Target, a DUF1905 domain-containing protein from Actinomycetes: MTYELRLPADFGDYAWEVEAKGWFPADVTAPDGTTYRVTFYDPVRLRHDVEADLAAGRTVPIARLIVVERVTADHMARAVARLPESFFR

Starting binder, a 125-residue nanobody (VHH): QVQLVESGGGLVQAGGSLRLSCAASGRTFFIYAMGWFRQAPGKEREFVAAIKWITGSTYYADSVKGRFTISRDNAKNTVYLQMNSLKPEDTAVYYCAADEDHSDDLPNPDVYNYWGQGTQVTVSS

A model of the two together, with the target as the first chain:
């Protein structure tokens, strides 16, 4: 049983923009039909998005964070396929 | 490509409370942060509050700290502004705004890509 990445039907129209931004919130479906919200980041975008808050002394909680080399459909799908079951517990 | 619609405005007596809503539609998965601004007659639009969509980090203008609370419901693509201890000085049109550019300067209205049409809040004494 594996988790499955769910992308919007029109993702191909803006996939280039997602990769360039380095960030995408997406749904992952469990074998039992449960849907989880995950957040993909590449390392560069993640650093950029958290560093100002961290410098201001804020904690930056990011639920269900998955870091990938590039935020593309292929990298995201492969990352989801390899998630441990404990990731969603 | 994002549409924002505010609701929840109205007339309320000083000391009262109101809750504003801003529903986003369209390409909402790109929204990084959302904010509330207000504009009273004869004044410039001023920052009220902002929230980052994923992290929940919040930012408030000094004039509303402790009285207003911004929050989000990601499942509904909606941000809320709970306004307590309202004063006549809070009377304004309140605007919702959305940022897709991952800006660090959320109090600056120029960083926001999308704006709603506004909802009137009137606080009587």
């Amino acid at each position: 049983m594996t988790y499955e990445l769910r992308l919007p039907a029109d993702f191909g129209d803006y996939a280039w923009e997602v990769e360039a931004k380095g960030w995408f919130p997406a749904d992952v479906t469990a074998p039992d039909g449960t849907t989880y919200r995950v957040t993909f980041y590449d390392p560069v975008r993640l650093r950029h998005d958290v560093e100002a808050d961290l410098a201001a002394g804020r904690t930056v909680p990011i639920a269900r964070l998955i870091v990938v080399e590039r935020v593309t459909a292929d990298h995201m799908a492969r990352a989801v396929a390899r998630l441990p079951e404990s990731f969603f517990r | 490509q994002v549409q924002l619609v505010e609701s929840g405005g109205g007339l309320v007596q000083a000391g009262g409370s109101l809750r504003l809503s801003c529903a986003a539609s369209g390409r909402t998965f790109f929204i990084y942060a959302m904010g509330w601004f207000r504009q009273a007659p004869g004044k410039e639009r001023e920052f009220v509050a902002a929230i980052k969509w994923i992290t929940g980090s919040t930012y408030y203008a000094d004039s509303v700290k402790g009285r207003f609370t911004i929050s989000r419901d990601n499942a509904k693509n909606t941000v809320y502004l709970q306004m307590n201890s309202l004063k006549p000085e809070d009377t304004a049109v309140y605007y919702c705004a959305a940022d897709e550019d991952h800006s660090d300067d959320l109090p600056n209205p120029d960083v926001y890509n999308y704006w709603g049409q506004g909802t009137q809040v009137t606080v009587s004494s």

The site spanned target helices bearing Tyr14, Glu17, Lys21, Asp49 and Asp53, strands bearing Trp23, Phe24 and Arg37, and a loop around Arg58. In the starting nanobody, CDR1 lay against the Tyr14 region, CDR2 reached Asp53 and the loop, and His102 of CDR3 rested on the target's Trp23, Arg45 and Asp49. Numbering is sequential along each chain and follows no antibody scheme. All structures and binding effects described here were computed, and none was measured.

## Mutant 1: Phe29Asp and Ser57Asn

In the presence of Phe29Asp and Ser57Asn, predicted binding appeared enhanced. In CDR1, position 29 traded packing on the target's Tyr14 and Phe24 for a salt bridge with Arg37. In CDR2, Asn57 kept serine's hydrogen bond to the target's Asp53 and also reached the backbone of Thr59. Either mutation could have been responsible, and both were carried into the current lead.

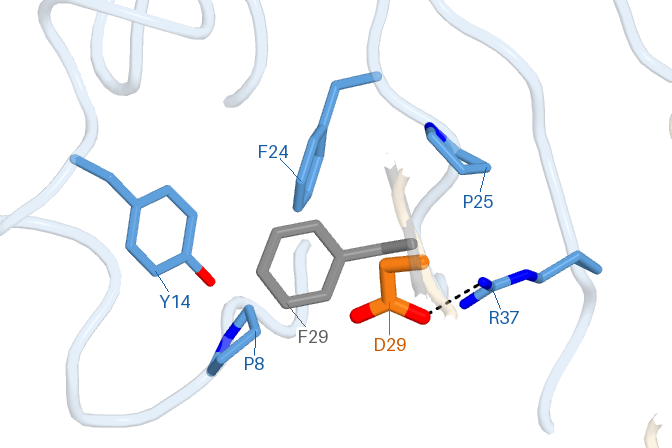
Phe29Asp, with the old side chain in gray, the new one in orange and target residues, including Tyr14, Phe24 and Arg37, in blue. These views use one predicted model apiece and draw its polar contacts as dashes; the discussion ignores those that don't recur across predictions.

## Mutant 2: Asp29Phe and Ala33Ser

The mutant carrying Asp29Phe and Ala33Ser was predicted to be neutral for binding and was not kept. Phe29 regained the target's Tyr14 and Phe24 at the cost of the Arg37 salt bridge, while neither residue at binder position 33 made a steady contact. This suggested that the earlier gain owed more to Asn57.

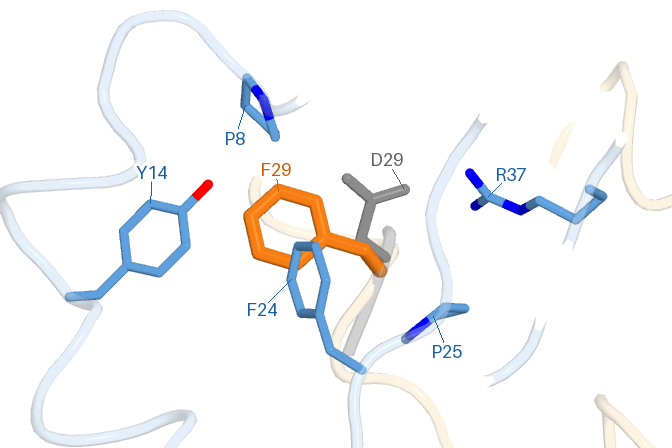
Asp29Phe beside the target's Tyr14, Phe24 and Arg37.

## Mutant 3: Arg27Tyr and Lys52Tyr

For Arg27Tyr with Lys52Tyr, the computed verdict was strongly unfavorable, and no reliable complex emerged. In the current lead, Arg27 of CDR1 lay against the target's Tyr14, and Lys52 of CDR2 formed a salt bridge with Asp53. Removing positive charges beside an acidic surface was a plausible cause.

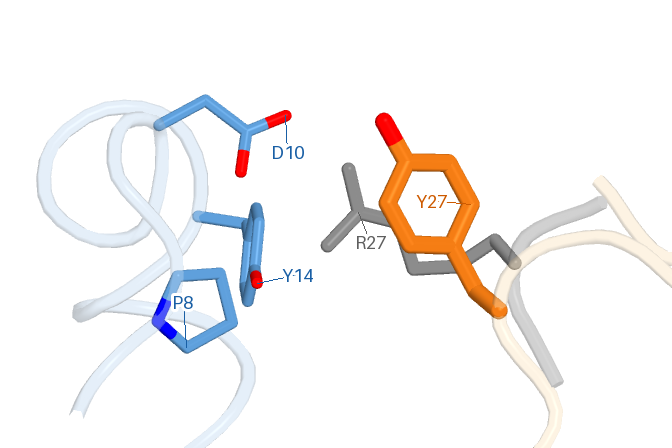
Arg27Tyr, overlaid on the earlier design's pose, near the target's Pro8, Asp10 and Tyr14.

## Mutant 4: Asn57Trp

With Asn57Trp, predicted binding appeared diminished. The indole packed against the target's Arg58 and Pro61 and still bonded to the Thr59 backbone, but the hydrogen bond to Asp53 disappeared. The binder's Thr58 also lost its backbone bond to the target's Arg58. Extra packing apparently could not repay these polar contacts.

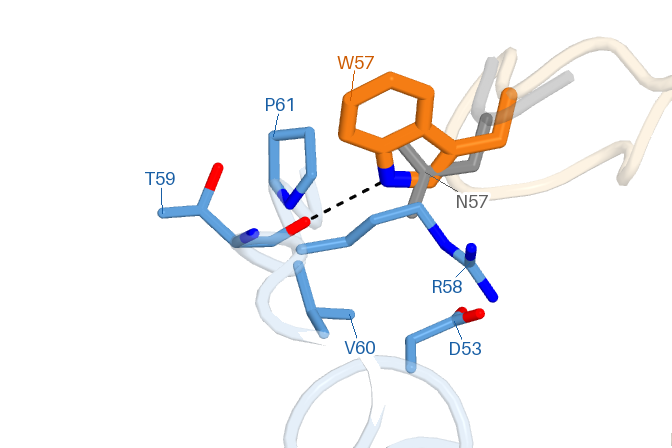
Asn57Trp among the target's Asp53, Arg58, Thr59 and Pro61.

## Mutant 5: Tyr32Ala

The Tyr32Ala mutation was predicted to destabilize binding. This CDR1 tyrosine had packed on the target's Trp23 and Asp49 and hydrogen-bonded to the Asp49 backbone. Alanine made no lasting contact, probably because a methyl group could not span the gap.

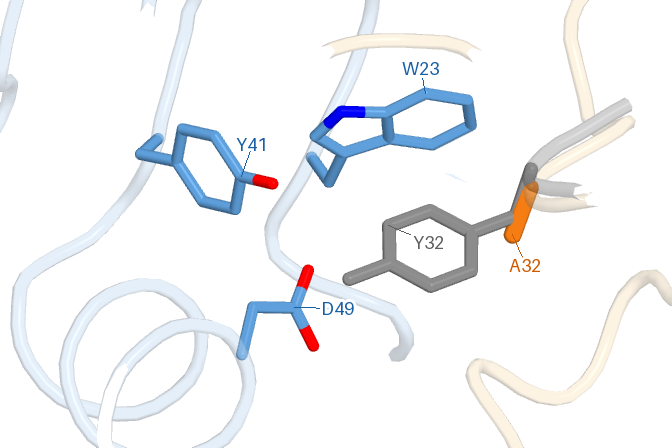
Tyr32Ala facing the target's Trp23, Tyr41 and Asp49.

## Mutant 6: Arg27Lys and Asn57His

For Arg27Lys with Asn57His, the predicted verdict was strongly unfavorable. Lys27 stayed on the target's Tyr14 and added a salt bridge with Asp10, while His57 preserved the hydrogen bonds of asparagine. However, the binder's Thr55 left the target's Pro61, and the binder's Thr58 and Tyr59 lost their hold on Arg58. The bulkier ring may have displaced CDR2, although Lys27 could not be excluded as a cause.

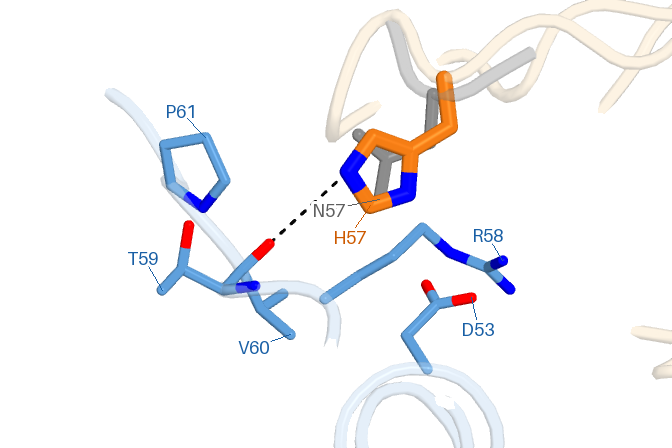
Asn57His beside the target's Asp53, Arg58 and Thr59.

## Mutant 7: Tyr32Gly

In the presence of Tyr32Gly, modelled binding appeared greatly diminished. The contacts with the target's Trp23 and Asp49 vanished, as did the backbone hydrogen bond from the binder's Glu100 to the target's Lys21. Glycine may have fared worse than alanine because it loosened the loop as well as removing the ring.

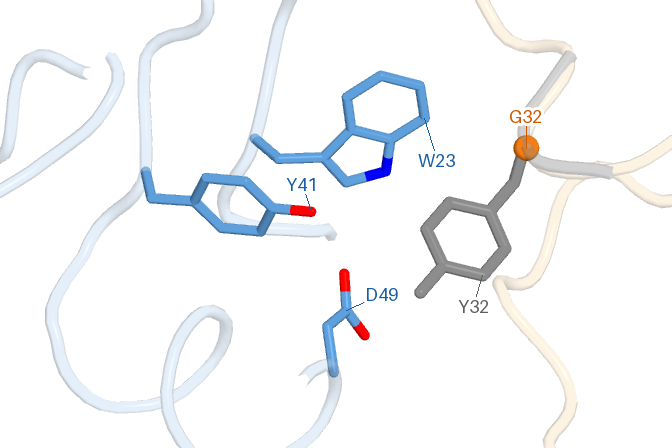
Tyr32Gly opposite the target's Trp23, Tyr41 and Asp49.

## Mutant 8: Phe30Ser and Asn57Gly

Together, Phe30Ser and Asn57Gly were predicted to be highly destabilizing for binding, and the nanobody could not be placed with confidence. Phe30 of CDR1 had covered the target's Tyr14, Val18 and Phe24, and Asn57 had bonded to Asp53 and Thr59. Shortening both side chains presumably weakened CDR1 and CDR2 at once.

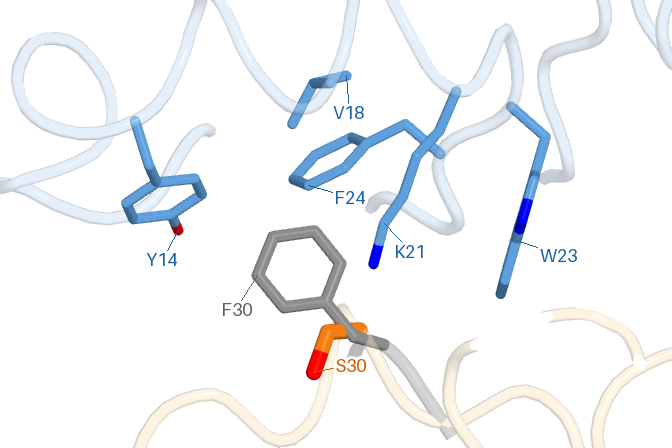
Phe30Ser near the target's Tyr14, Val18 and Phe24.

## Mutant 9: Arg27Asn and Asn57Lys

On Arg27Asn with Asn57Lys, the computed verdict was strongly unfavorable, again without a dependable structure. Position 27 lost the long, charged side chain that had rested on the target's Tyr14. Lys57 might have been expected to suit the target's Asp53, but it lacked the compact amide that had linked that residue with the Thr59 backbone. The effects could not be separated.

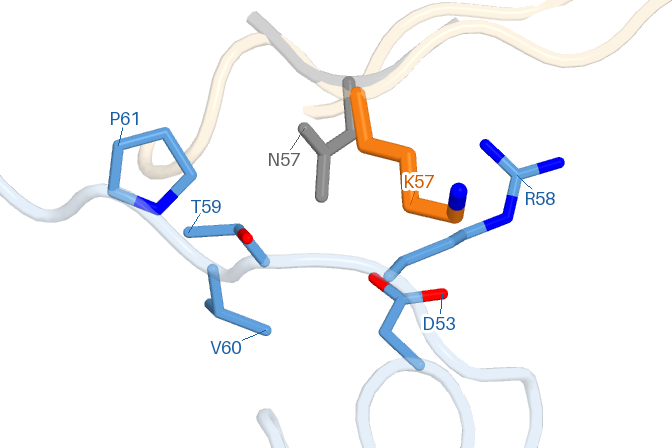
Asn57Lys, overlaid on the earlier design's pose, near the target's Asp53, Arg58 and Thr59.

## Mutant 10: Asp104Thr

With Asp104Thr, predicted binding appeared essentially unaffected, and the current lead stood. Asp104 of CDR3 had leaned on the target's Ala52, whereas threonine only grazed His48 and Ala52. The position seemed to contribute little.

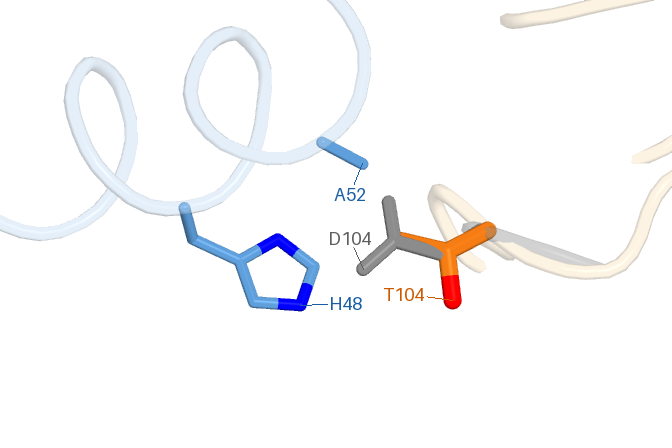
Asp104Thr beside the target's His48 and Ala52.

## Mutant 11: Lys52Tyr and Glu100Ala

The pairing of Lys52Tyr and Glu100Ala was predicted to destabilize binding severely and gave no trustworthy complex. Glu100 of CDR3 had met the target's Lys21 through a backbone bond, which alanine could in principle retain. Tyrosine, however, could not reproduce the salt bridge from Lys52 to the target's Asp53. Suspicion therefore fell on Lys52Tyr, shared with mutant 3, though it was never tested alone.

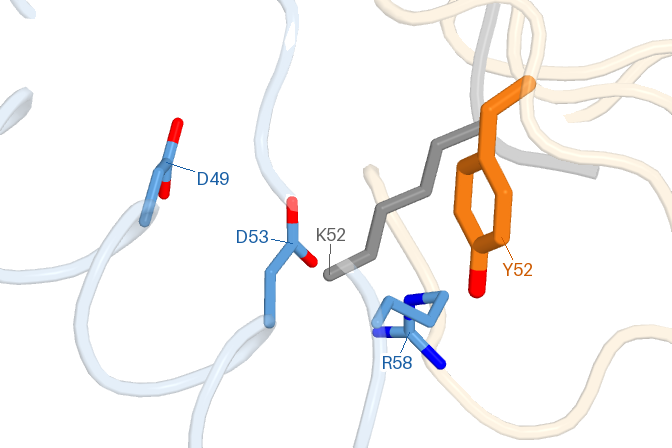
Lys52Tyr near the target's Asp49, Asp53 and Arg58.

## Mutant 12: Arg27His and Thr55Glu

For Arg27His with Thr55Glu, the predicted verdict was strongly unfavorable, and the binding arrangement was left uncertain. Arg27 had packed on the target's Tyr14, and Thr55 of CDR2 on Pro61. Histidine offered less reach and little charge, while glutamate put a carboxylate at a nonpolar contact. Either could have been costly.

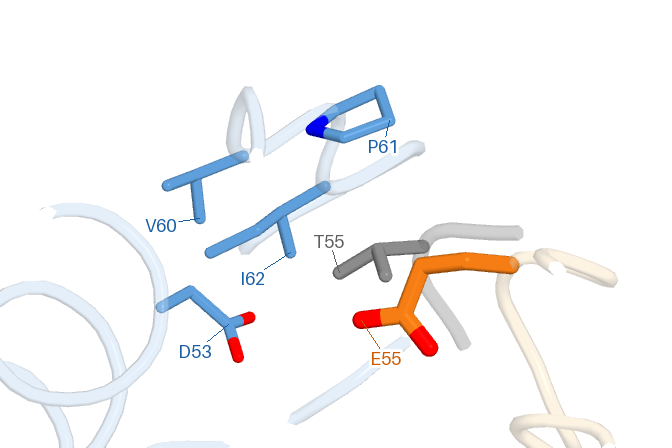
Thr55Glu near the target's Val60, Pro61 and Ile62.

## Mutant 13: Asp29Arg and Ile54Thr

In the presence of Asp29Arg and Ile54Thr, modelled binding appeared enhanced. Position 29 gave up the target's Arg37 for a salt bridge with Asp10, along with packing and hydrogen bonding to Tyr14. In CDR2, Ile54 had simply packed on the target's Trp23, whereas Thr54 hydrogen-bonded to it and packed on Thr39. Both mutations added polar contacts, so neither could take sole credit. The mutant became the current lead.

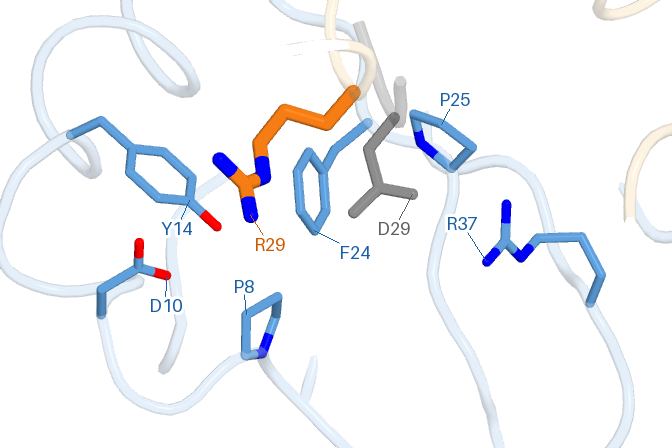
Asp29Arg among the target's Asp10, Tyr14 and Arg37.

## Mutant 14: Phe30Lys

The Phe30Lys mutation was predicted to stabilize binding and was carried forward. Phenylalanine had packed on the target's Tyr14, Glu17, Val18 and Lys21, whereas lysine formed a salt bridge with Glu17. The binder's Arg27, which had been paired with Glu17, moved to Asp10, Asp13 and Tyr14, while its Arg29 released Asp10 and Tyr14. The gain probably reflected a better distribution of positive side chains across this acidic patch.

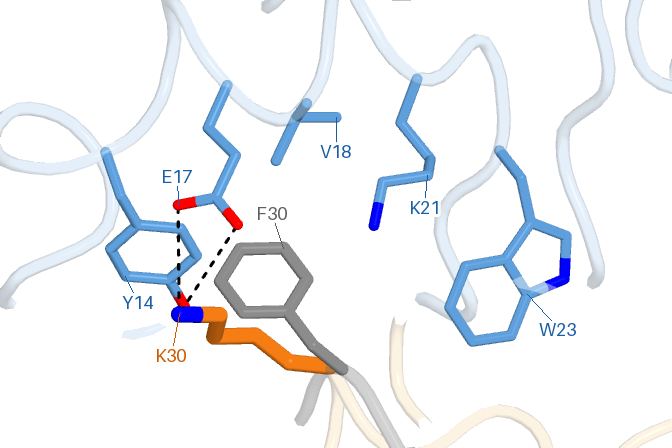
Phe30Lys beside the target's Tyr14, Glu17, Val18 and Lys21.

## Mutant 15: Asn57Trp and Asp104Glu

For Asn57Trp with Asp104Glu, the computed verdict was unfavorable. Tryptophan again packed on the target's Arg58 while giving up the hydrogen bond to Asp53, and the binder's Thr58 again lost its backbone bond. Glu104 touched the target's Ala52 much as aspartate had. The resemblance to mutant 4 pointed to Trp57.

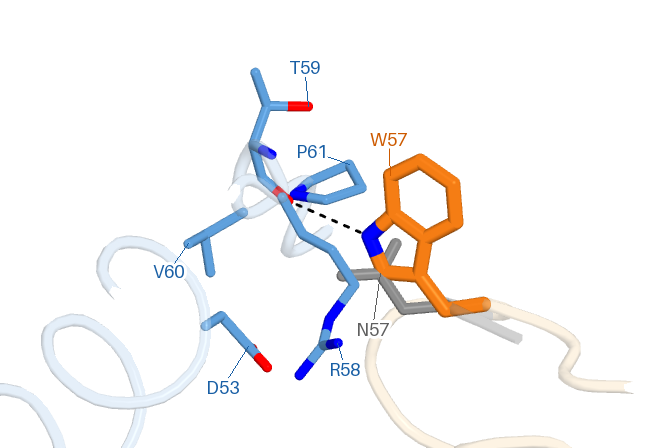
Asn57Trp against the target's Asp53, Arg58 and Thr59.

## Mutant 16: Asp104Glu

With Asp104Glu alone, predicted binding appeared unaffected, and the mutation was not kept. Glutamate stayed on the target's Ala52 and brought its charge near Asp49 and Asp53 without evident penalty. This supported attributing the previous loss to tryptophan.

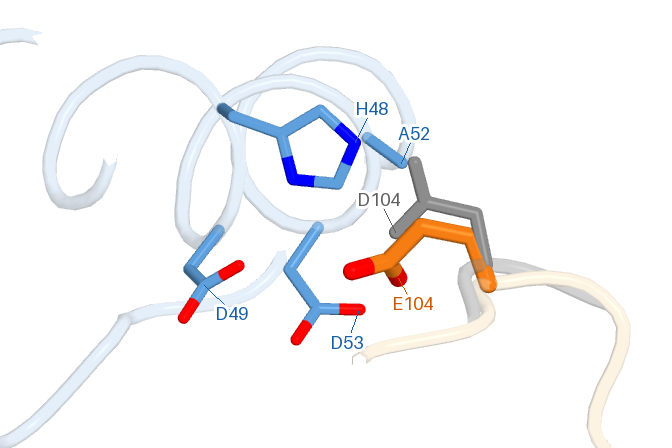
Asp104Glu near the target's Asp49, Ala52 and Asp53.

## Mutant 17: Arg29Tyr and Thr55Arg

The combination of Arg29Tyr and Thr55Arg was predicted to be highly destabilizing for binding and yielded no convincing complex. In the current lead, Arg29 lay along the target's Pro8, Phe24 and Pro25, hydrogen-bonded to the Pro25 backbone and paired with Asp27, despite the nearby positive charge of Arg37. Tyrosine could not keep that salt bridge, and Arg55 may have crowded the target's Pro61. Since position 29 had earlier accepted phenylalanine, an aromatic ring alone was an uncertain explanation.

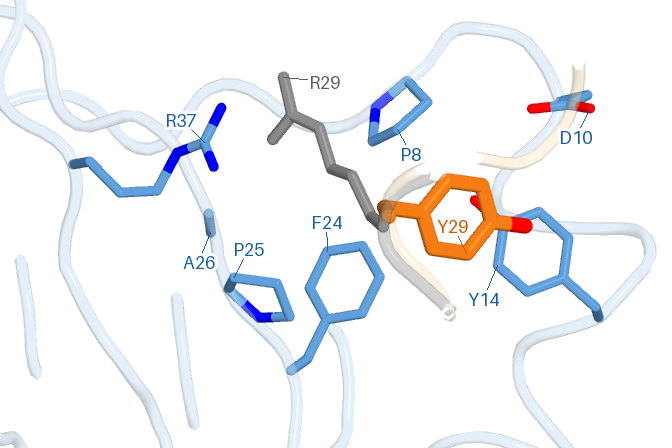
Arg29Tyr, overlaid on the earlier design's pose, near the target's Pro8, Phe24, Pro25 and Arg37.

## What the predictions favored

The best design was mutant 14, which differed from the start by Phe29Arg, Phe30Lys, Ile54Thr and Ser57Asn. Its interface was modelled with confidence, and its predicted binding was far better than that of the starting nanobody.

Final sequence: QVQLVESGGGLVQAGGSLRLSCAASGRTRKIYAMGWFRQAPGKEREFVAAIKWTTGNTYYADSVKGRFTISRDNAKNTVYLQMNSLKPEDTAVYYCAADEDHSDDLPNPDVYNYWGQGTQVTVSS

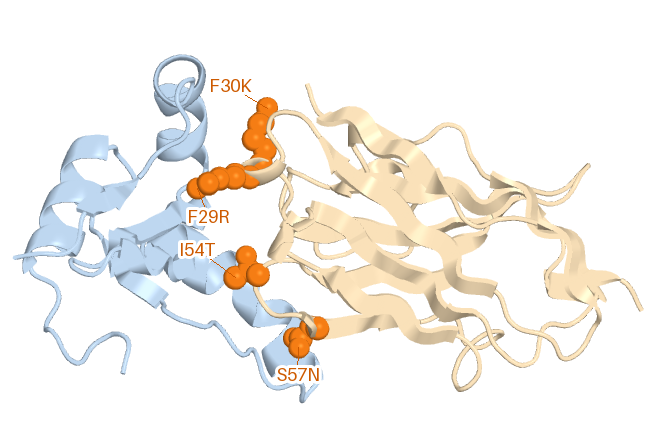
The final complex, with the target in pale blue, the binder in pale orange and the side chains that differ from the start as orange spheres.

The predictions favored long, positive side chains in CDR1, with Arg27 facing the target's Asp10 and Asp13, Arg29 facing Asp27, and Lys30 facing Glu17. At the center they favored the ring of the binder's Tyr32 against the target's Trp23 and Asp49. The binder's His102 shared that patch, and its Asp101 paired with the target's Lys21, though neither was varied.

In CDR2, the favored arrangement surrounded the target's Asp53 with the binder's Lys52, Asn57 and Tyr59, and placed the small Thr54 and Thr55 against the target's Trp23 and Pro61. Binder position 104 tolerated aspartate, glutamate or threonine.

The clearest changes to avoid were truncating Tyr32 and putting tryptophan at position 57. Every mutant that replaced Arg27, Lys52 or Thr55 was also predicted to bind far worse, although each carried a second mutation. Overall, the predictions favored positive charge toward the target's acidic residues, an aromatic ring at its Trp23, and compact hydrogen-bonding side chains beside its Arg58 loop.